# Shaping a nanobody against a Bacteroides Fic family protein

The nanobody covers a largely helical surface of a Fic family protein from Bacteroides, where acidic and polar side chains lie beside a nonpolar patch of alanine, valine and leucines.

Target, possibly one domain of the protein: MVEKEHLSTTQVENLIAVIGENTYSVTEMMEKLQLNNRRYFTKEYLKIAVTEGQVEPIYPESPNHPRQKYRLTDKGKGLLQ

Starting nanobody: QVKLEESGGGLVQAGGSLRLSCAASERTVSKYAMAWFRQAPGAEREFVAVINWNGGLTYYADSVKGRFTISRDNAKVTVYLQMNNLKREDTAVYFCAVKNKDSLIVRNRKFLYWGQGTQVTVSS

Predicted starting complex, target first:
């Protein structure tokens, strides 16, 4: 039996905390986390949080939308409190 | 064993300010997130603020955002809570706590150590 609880890494948990109830671009999230390496942020924070269903894009059908932003899902909000 | 000692509580009039301190006995706490909680009479303990290991990231309960500031000084192994524009509903015992990792998420998380608390009483 596998319990798929995962496991928000420290990085993902801090992303969830800094987003809160806001909707942020990648640049805004990186600024709140005081990160300046976009590849590192995408790999270690954003992609994991989206894959785990805790963060979602506002334009899901257009991944590279020029005004793409991200917000917490209900699952992500459940971790915040 | 790690000990956390809160200080700086007291009686203050509404609108006033207090600064709480929480000193740790062991330098090992400097690598973890630290948080403040409070508990009013008859209420459950509630989250107030959390700060990551180096002070670069913070998160606040909505009820205190804009009025309270958490900070830390790792050379002194101390976390602070600056409380401004205090209101009657801020009256509580305030506790500091140390997490077992450097994360701002406190919900349903275990904390390694807790202080004994310091009383803050806000009179009108």
């Amino acid at each position: 039996m596998v319990e798929k609880e995962h496991l928000s890494t420290t990085q993902v948990e801090n992303l969830i905390a800094v987003i809160g109830e806001n909707t942020y671009s990648v640049t805004e999230m990186m600024e709140k986390l005081q990160l300046n390496n976009r590849r590192y942020f995408t790999k270690e924070y954003l992609k994991i949080a989206v894959t785990e269903g805790q963060v979602e894009p506002i334009y899901p059908e257009s991944p590279n939308h020029p005004r793409q932003k991200y917000r917490l899902t209900d699952k992500g909000k459940g971790l915040l409190q | 064993q790690v000990k956390l000692e809160e200080s700086g509580g007291g009686l203050v009039q509404a609108g006033g300010s207090l600064r709480l301190s929480c000193a740790a006995s062991e330098r090992t706490v400097s690598k973890y997130a630290m948080a403040w909680f409070r508990q009013a009479p008859g209420a459950e303990r509630e989250f107030v603020a959390v700060i990551n290991w180096n002070g670069g990231l913070t998160y606040y309960a909505d009820s205190v955002k804009g009025r309270f500031t958490i900070s830390r000084d790792n050379a002194k192994v101390t976390v602070y809570l600056q409380m401004n524009n205090l209101k009657r509903e801020d009256t509580a015992v305030y506790f500091c706590a140390v997490k077992n990792k450097d994360s701002l998420i406190v919900r349903n998380r275990k904390f390694l150590y807790w202080g004994q608390g310091t009383q803050v009483t806000v009179s009108s």

Every structure and every change in binding described here is computed rather than measured. Numbering runs sequentially along each chain and follows no antibody scheme. Residues belong to the nanobody unless marked as the target's. Each variant is made from the incumbent, the best design so far, and compared with it.

## 1. Y59F and L104W

Problem: Y59 in CDR2 rests against target A17 and L80. L104 in CDR3 also touches target A17, and its backbone hydrogen-bonds to target N14. What do Y59F and L104W do?

Solution: The variant is predicted to bind far more weakly, and no reliable complex emerges. Tryptophan may be too bulky here, though losing the tyrosine hydroxyl could also matter.

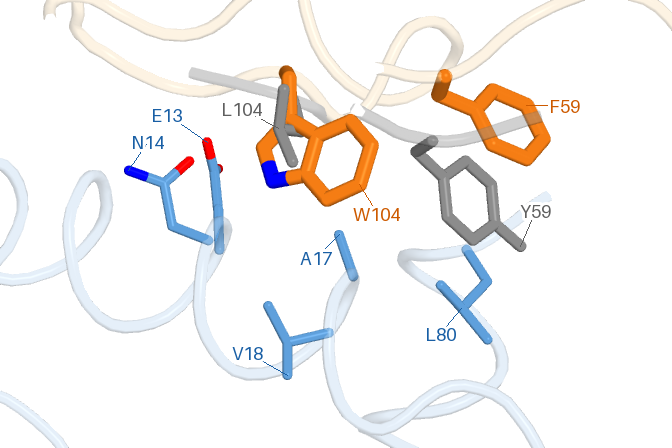
L104W and Y59F near target N14, A17 and L80, with old side chains gray, new ones orange and target residues blue. Dashes in these pictures mark polar contacts in a single prediction; some don't hold up in repeat predictions, and the text doesn't count them.

## 2. L104K and R107Q

Problem: L104 lies against target A17, while R107 in CDR3 only grazes target G78 through Q81. How do L104K and R107Q fare?

Solution: They bring a large predicted loss. The nanobody cannot be placed with confidence, perhaps because lysine puts a charge on a nonpolar contact, although R107Q may contribute.

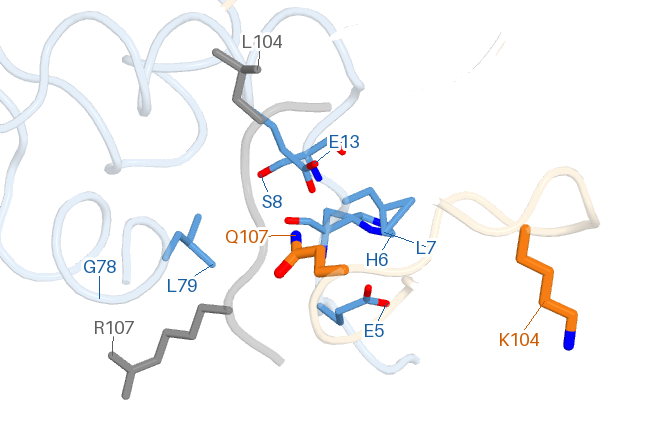
L104K and R107Q, overlaid on the incumbent's pose, near target E5, E13, G78 and L79.

## 3. G56W and D102E

Problem: G56 in CDR2 and D102 in CDR3 make backbone hydrogen bonds to target Q34 and N14, respectively. What follows from G56W and D102E?

Solution: This is a much poorer predicted binder, with no dependable pose. Backbone bonds need a well-positioned loop, which either larger side chain might disturb.

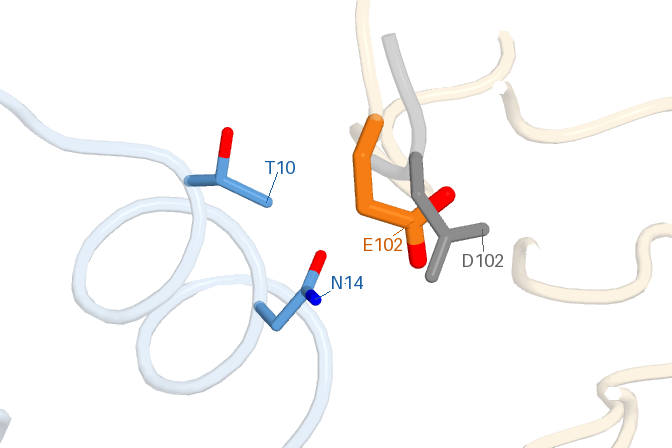
D102E beside target T10 and N14.

## 4. K101H and S103L

Problem: In CDR3, K101 forms a salt bridge with target E13, and S103 nestles against that glutamate and hydrogen-bonds to it. What happens with K101H and S103L?

Solution: Predicted binding is far weaker, and the pose is uncertain. Histidine is mostly neutral and leucine has no hydroxyl, so the target's carboxylate plausibly loses both partners.

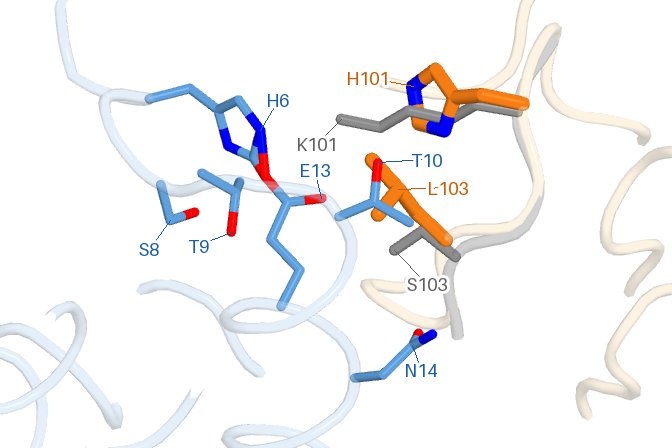
K101H and S103L near target S8, T10, E13 and N14.

## 5. Y59D and K101Y

Problem: Y59 covers target A17 and L80, and K101 pairs with target E13. How do Y59D and K101Y compare?

Solution: The result is a large predicted loss, without a trustworthy complex. Aspartate offers little nonpolar surface and tyrosine cannot form a salt bridge, so either could be responsible.

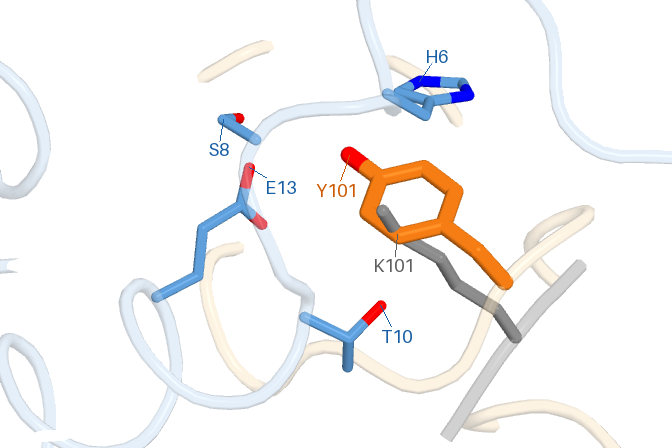
K101Y near target S8, T10 and E13.

## 6. G56A and K101R

Problem: The G56 backbone bonds to target Q34, and K101 meets the charge of target E13. What comes of G56A and K101R?

Solution: The variant is predicted to bind far more tightly and becomes the incumbent, carrying both substitutions forward. R101 keeps the salt bridge, hydrogen-bonds to the backbone of target S8 and lies against target T10. A56 only brushes target Q34, while R107 settles onto target L79. Arginine's broad guanidinium group probably helps by reaching several partners at once, but alanine may also help by restraining CDR2.

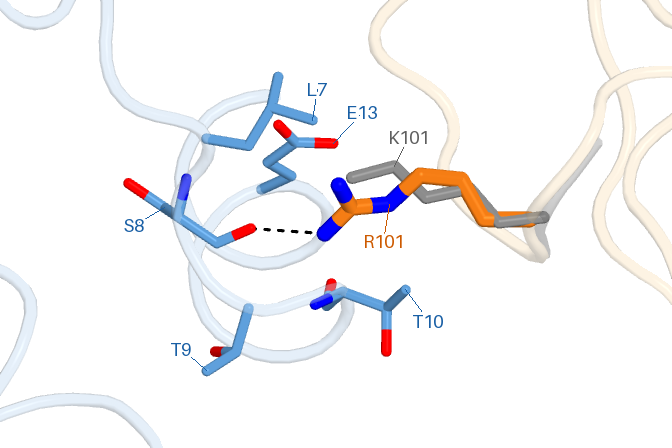
K101R near target S8, T10 and E13.

## 7. S103K and N108R

Problem: S103 hydrogen-bonds to target E13, and N108 in CDR3 skims target E5. What is the effect of S103K and N108R?

Solution: Binding is predicted to be much weaker, and no convincing pose appears. Although both substitutions add positive charge near glutamates, lysine may not fit the space that serine occupies.

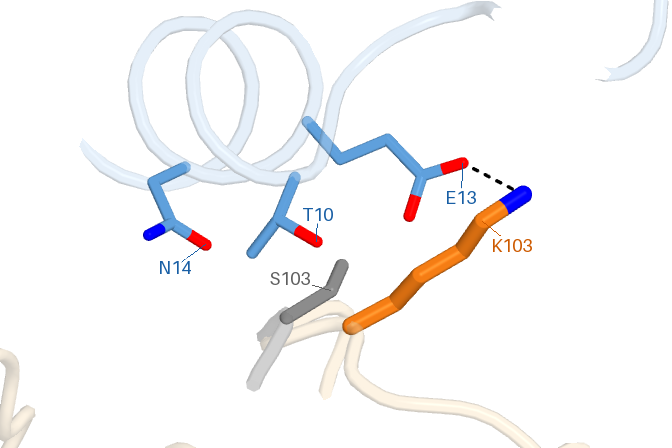
S103K near target T10, E13 and N14.

## 8. L57F and L104E

Problem: L57 in CDR2 sits against target N14 and L33, while L104 contacts target N14 and A17. Where do L57F and L104E lead?

Solution: They give a far poorer predicted binder whose placement is unresolved. Glutamate probably suits the nonpolar contact badly, and the phenylalanine ring may crowd its neighbours.

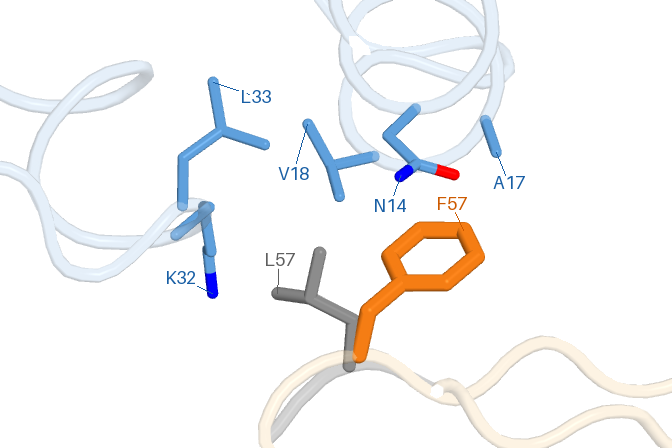
L57F, overlaid on the incumbent's pose, near target N14, V18, K32 and L33.

## 9. T28S and R101K

Problem: T28 in CDR1 has no lasting target contact, whereas R101 engages target S8, T10 and E13. What do T28S and R101K change?

Solution: The variant is predicted to bind more weakly. S28 likewise has no lasting contact, and K101 scarcely reaches arginine's partners. This suggests that arginine's shape matters beyond its charge, though T28S could act indirectly.

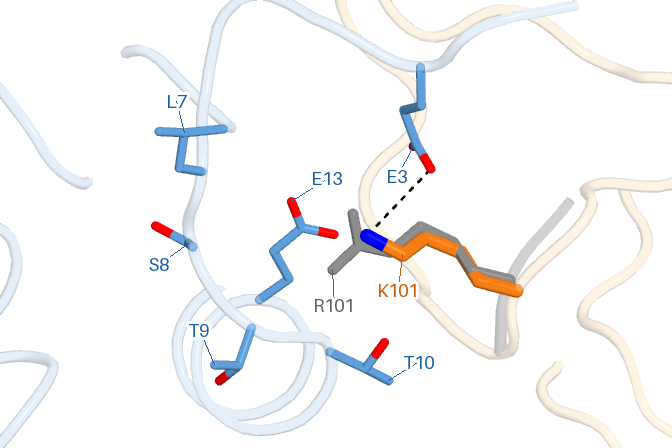
R101K near target S8, T10 and E13.

## 10. R101H and R109H

Problem: R101 engages target S8, T10 and E13. R109 in CDR3 forms salt bridges with target E5 and E13 and touches target L7. How do R101H and R109H perform?

Solution: A large predicted loss follows. H101 merely grazes target T10, H109 hydrogen-bonds to target E13, and R107 loses a contact with target L80. The missing salt bridges are the likely cause.

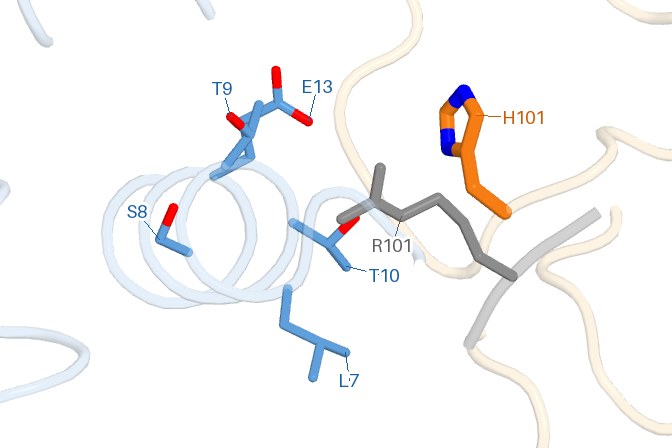
R101H near target S8, T10 and E13.

## 11. A56E and N108Y

Problem: A56 and N108 lightly touch target Q34 and E5, respectively. What results from A56E and N108Y?

Solution: The pair makes a much poorer predicted binder. E56 forms a backbone hydrogen bond to target Q34, and Y108 finds no steady partner. L57 loses its contact with target N14, and R109 its salt bridge with target E13, suggesting that changes at the rim can shift the centre.

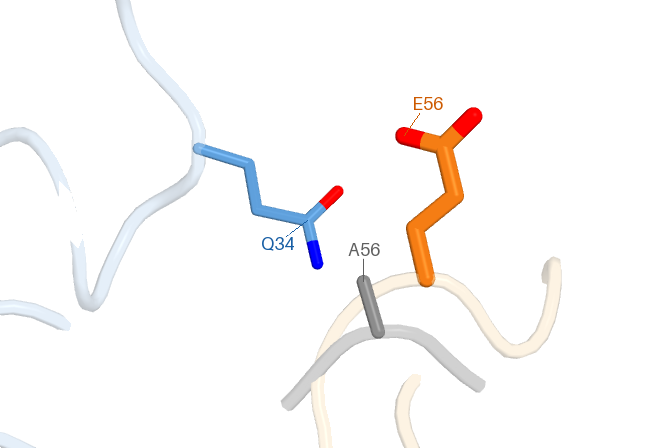
A56E beside target Q34.

## 12. Y59I and D102E

Problem: Y59 rests on target A17 and L80, and the D102 backbone bonds to target N14. What about Y59I and D102E?

Solution: Predicted binding falls sharply, leaving no reliable pose. Branched isoleucine may not replace a flat ring. D102E also appears in variant 3, so it is suspect, but neither variant isolates it.

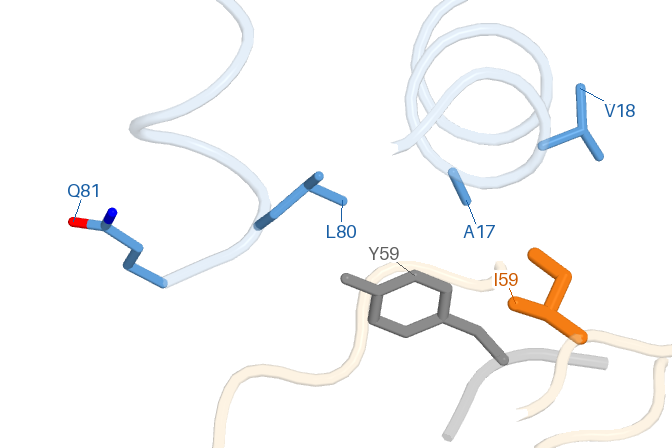
Y59I near target A17, V18 and L80.

## 13. S103L and N108S

Problem: S103 bonds to target E13, while N108 hardly meets target E5. How does the design respond to S103L and N108S?

Solution: It is predicted to bind far more weakly, with no well-defined complex. Given how little N108 touches, replacing serine's hydroxyl with nonpolar bulk is the likelier cause.

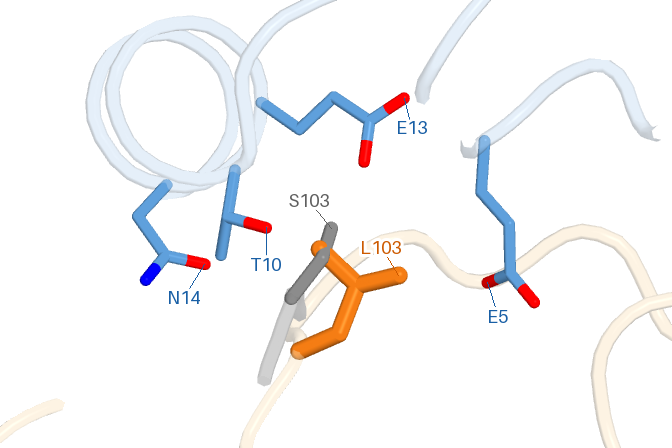
S103L near target T10, E13 and N14.

## 14. R101K and D102L

Problem: R101 reaches target S8, T10 and E13, and the adjacent D102 bonds through its backbone to target N14. What do R101K and D102L bring?

Solution: The predicted loss is large, and the pose is in doubt. Variant 9 also contains R101K but suffers less, hinting that aspartate helps support this loop.

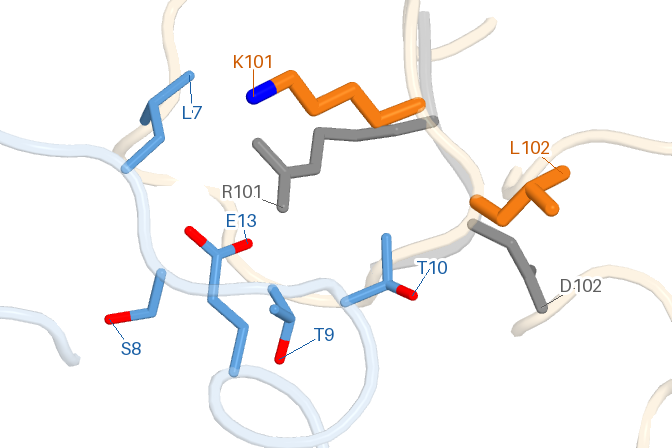
R101K and D102L, overlaid on the incumbent's pose, near target S8, T10 and E13.

## 15. A56G and F111Y

Problem: A56 brushes target Q34, and F111 in CDR3 has no persistent target contact. How do A56G and F111Y turn out?

Solution: This variant is a far poorer predicted binder. G56 regains its backbone bond to target Q34, Y111 makes no persistent contact, and R107 slips off target L80. These contacts do not readily explain so large a change.

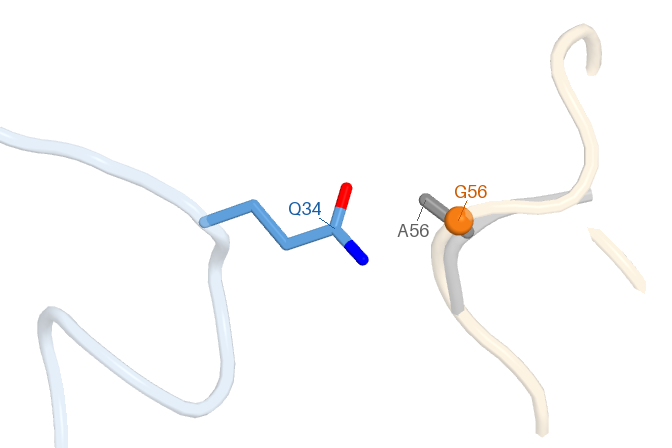
A56G beside target Q34.

## 16. V106P and N108Q

Problem: V106 in CDR3 has no steady target partner, and N108 skims target E5. What happens with V106P and N108Q?

Solution: There is a predicted gain, and both substitutions pass into the new incumbent. P106 rests on target L80, while Q108 makes no steady contact. The A56 backbone bonds to target Q34, L104 presses against target N14, and R107 gains a salt bridge with target E5. In exchange, R107 leaves target L80 and R109 loses its bridge to target E13. Proline may hold the loop in a favourable shape, though its effect cannot be separated from that of N108Q.

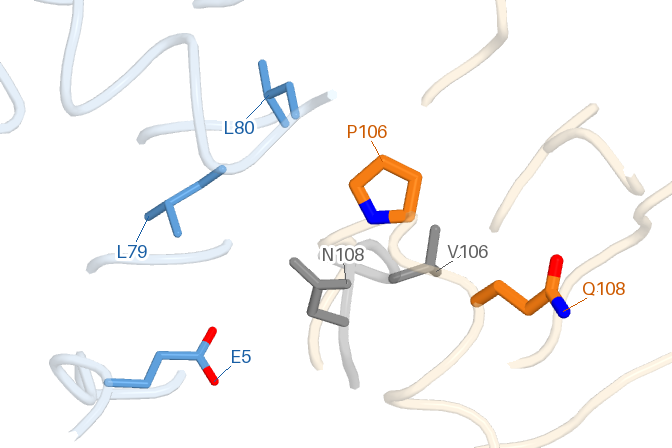
V106P and N108Q near target E5, L79 and L80.

## 17. Y59D and R109H

Problem: Y59 covers target A17 and L80, and R109 now pairs with target E5. What follows from Y59D and R109H?

Solution: Much weaker binding is predicted. D59 only grazes target A17 and H109 has no stable contact, although R107 gains one with target Q81. Losing both nonpolar packing and a salt bridge probably accounts for the result.

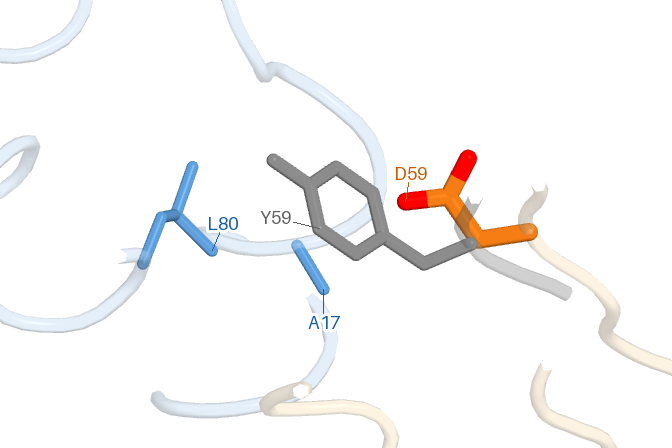
Y59D near target A17 and L80.

## 18. A56K and P106Y

Problem: The A56 backbone bonds to target Q34, and P106 lies on target L80. How do A56K and P106Y fare?

Solution: They cause a large predicted loss. Both new residues keep those contacts and R107 reaches target Q81, but Y59 comes away from target A17 and L80. The bulky Y106 may displace it from their shared patch, though A56K could contribute.

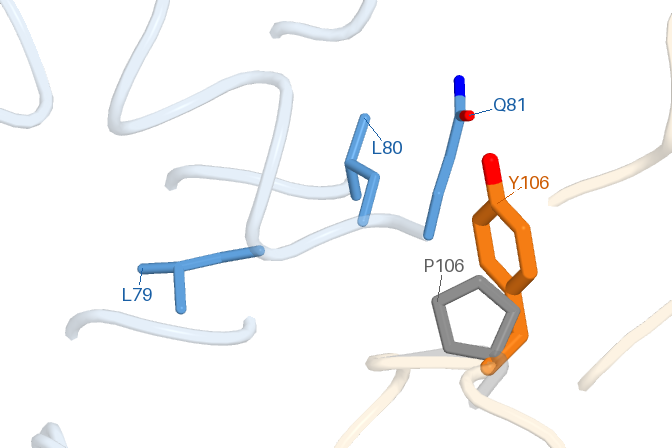
P106Y near target L79, L80 and Q81.

## The best design and what the target wants

Variant 16 is the best overall. It carries G56A, K101R, V106P and N108Q and is predicted to bind far more tightly than the starting nanobody, with a confidently modelled interface.

Final nanobody: QVKLEESGGGLVQAGGSLRLSCAASERTVSKYAMAWFRQAPGAEREFVAVINWNGALTYYADSVKGRFTISRDNAKVTVYLQMNNLKREDTAVYFCAVKNRDSLIPRQRKFLYWGQGTQVTVSS

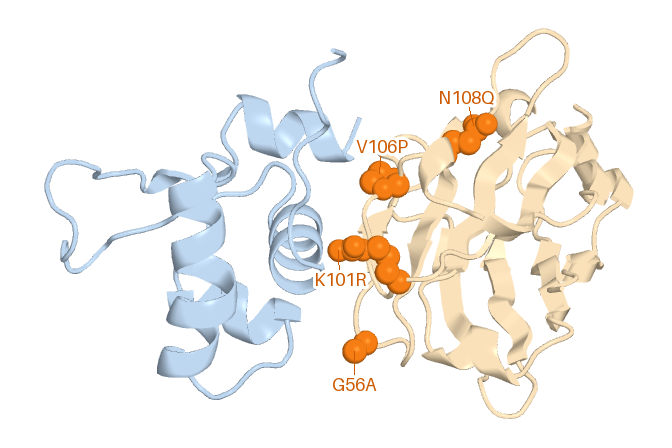
The whole final complex, with the target pale blue, the nanobody pale orange and side chains that differ from the start as orange spheres.

Substitutions come in pairs throughout, so preferences at single positions are inferences. At the polar centre, the predictions favor R101, which spans target S8, T10 and E13, and the small hydrogen-bonding S103 against target E13. The backbones of D102 and L104 hold target N14, while positive R107, R109 and K110 pair with target E5.

On the nonpolar side, they favor L57 against target L33, aromatic Y59 over target A17 and L80, and aliphatic L104 and I105 on target A17 and L79, respectively. Compact residues complete the fit, with P106 on target L80 and A56 beside target Q34.

The predictions argue against charge at nanobody positions 59 and 104, larger side chains at 56, 102, 103 and 106, and giving up arginine at 101 or 109.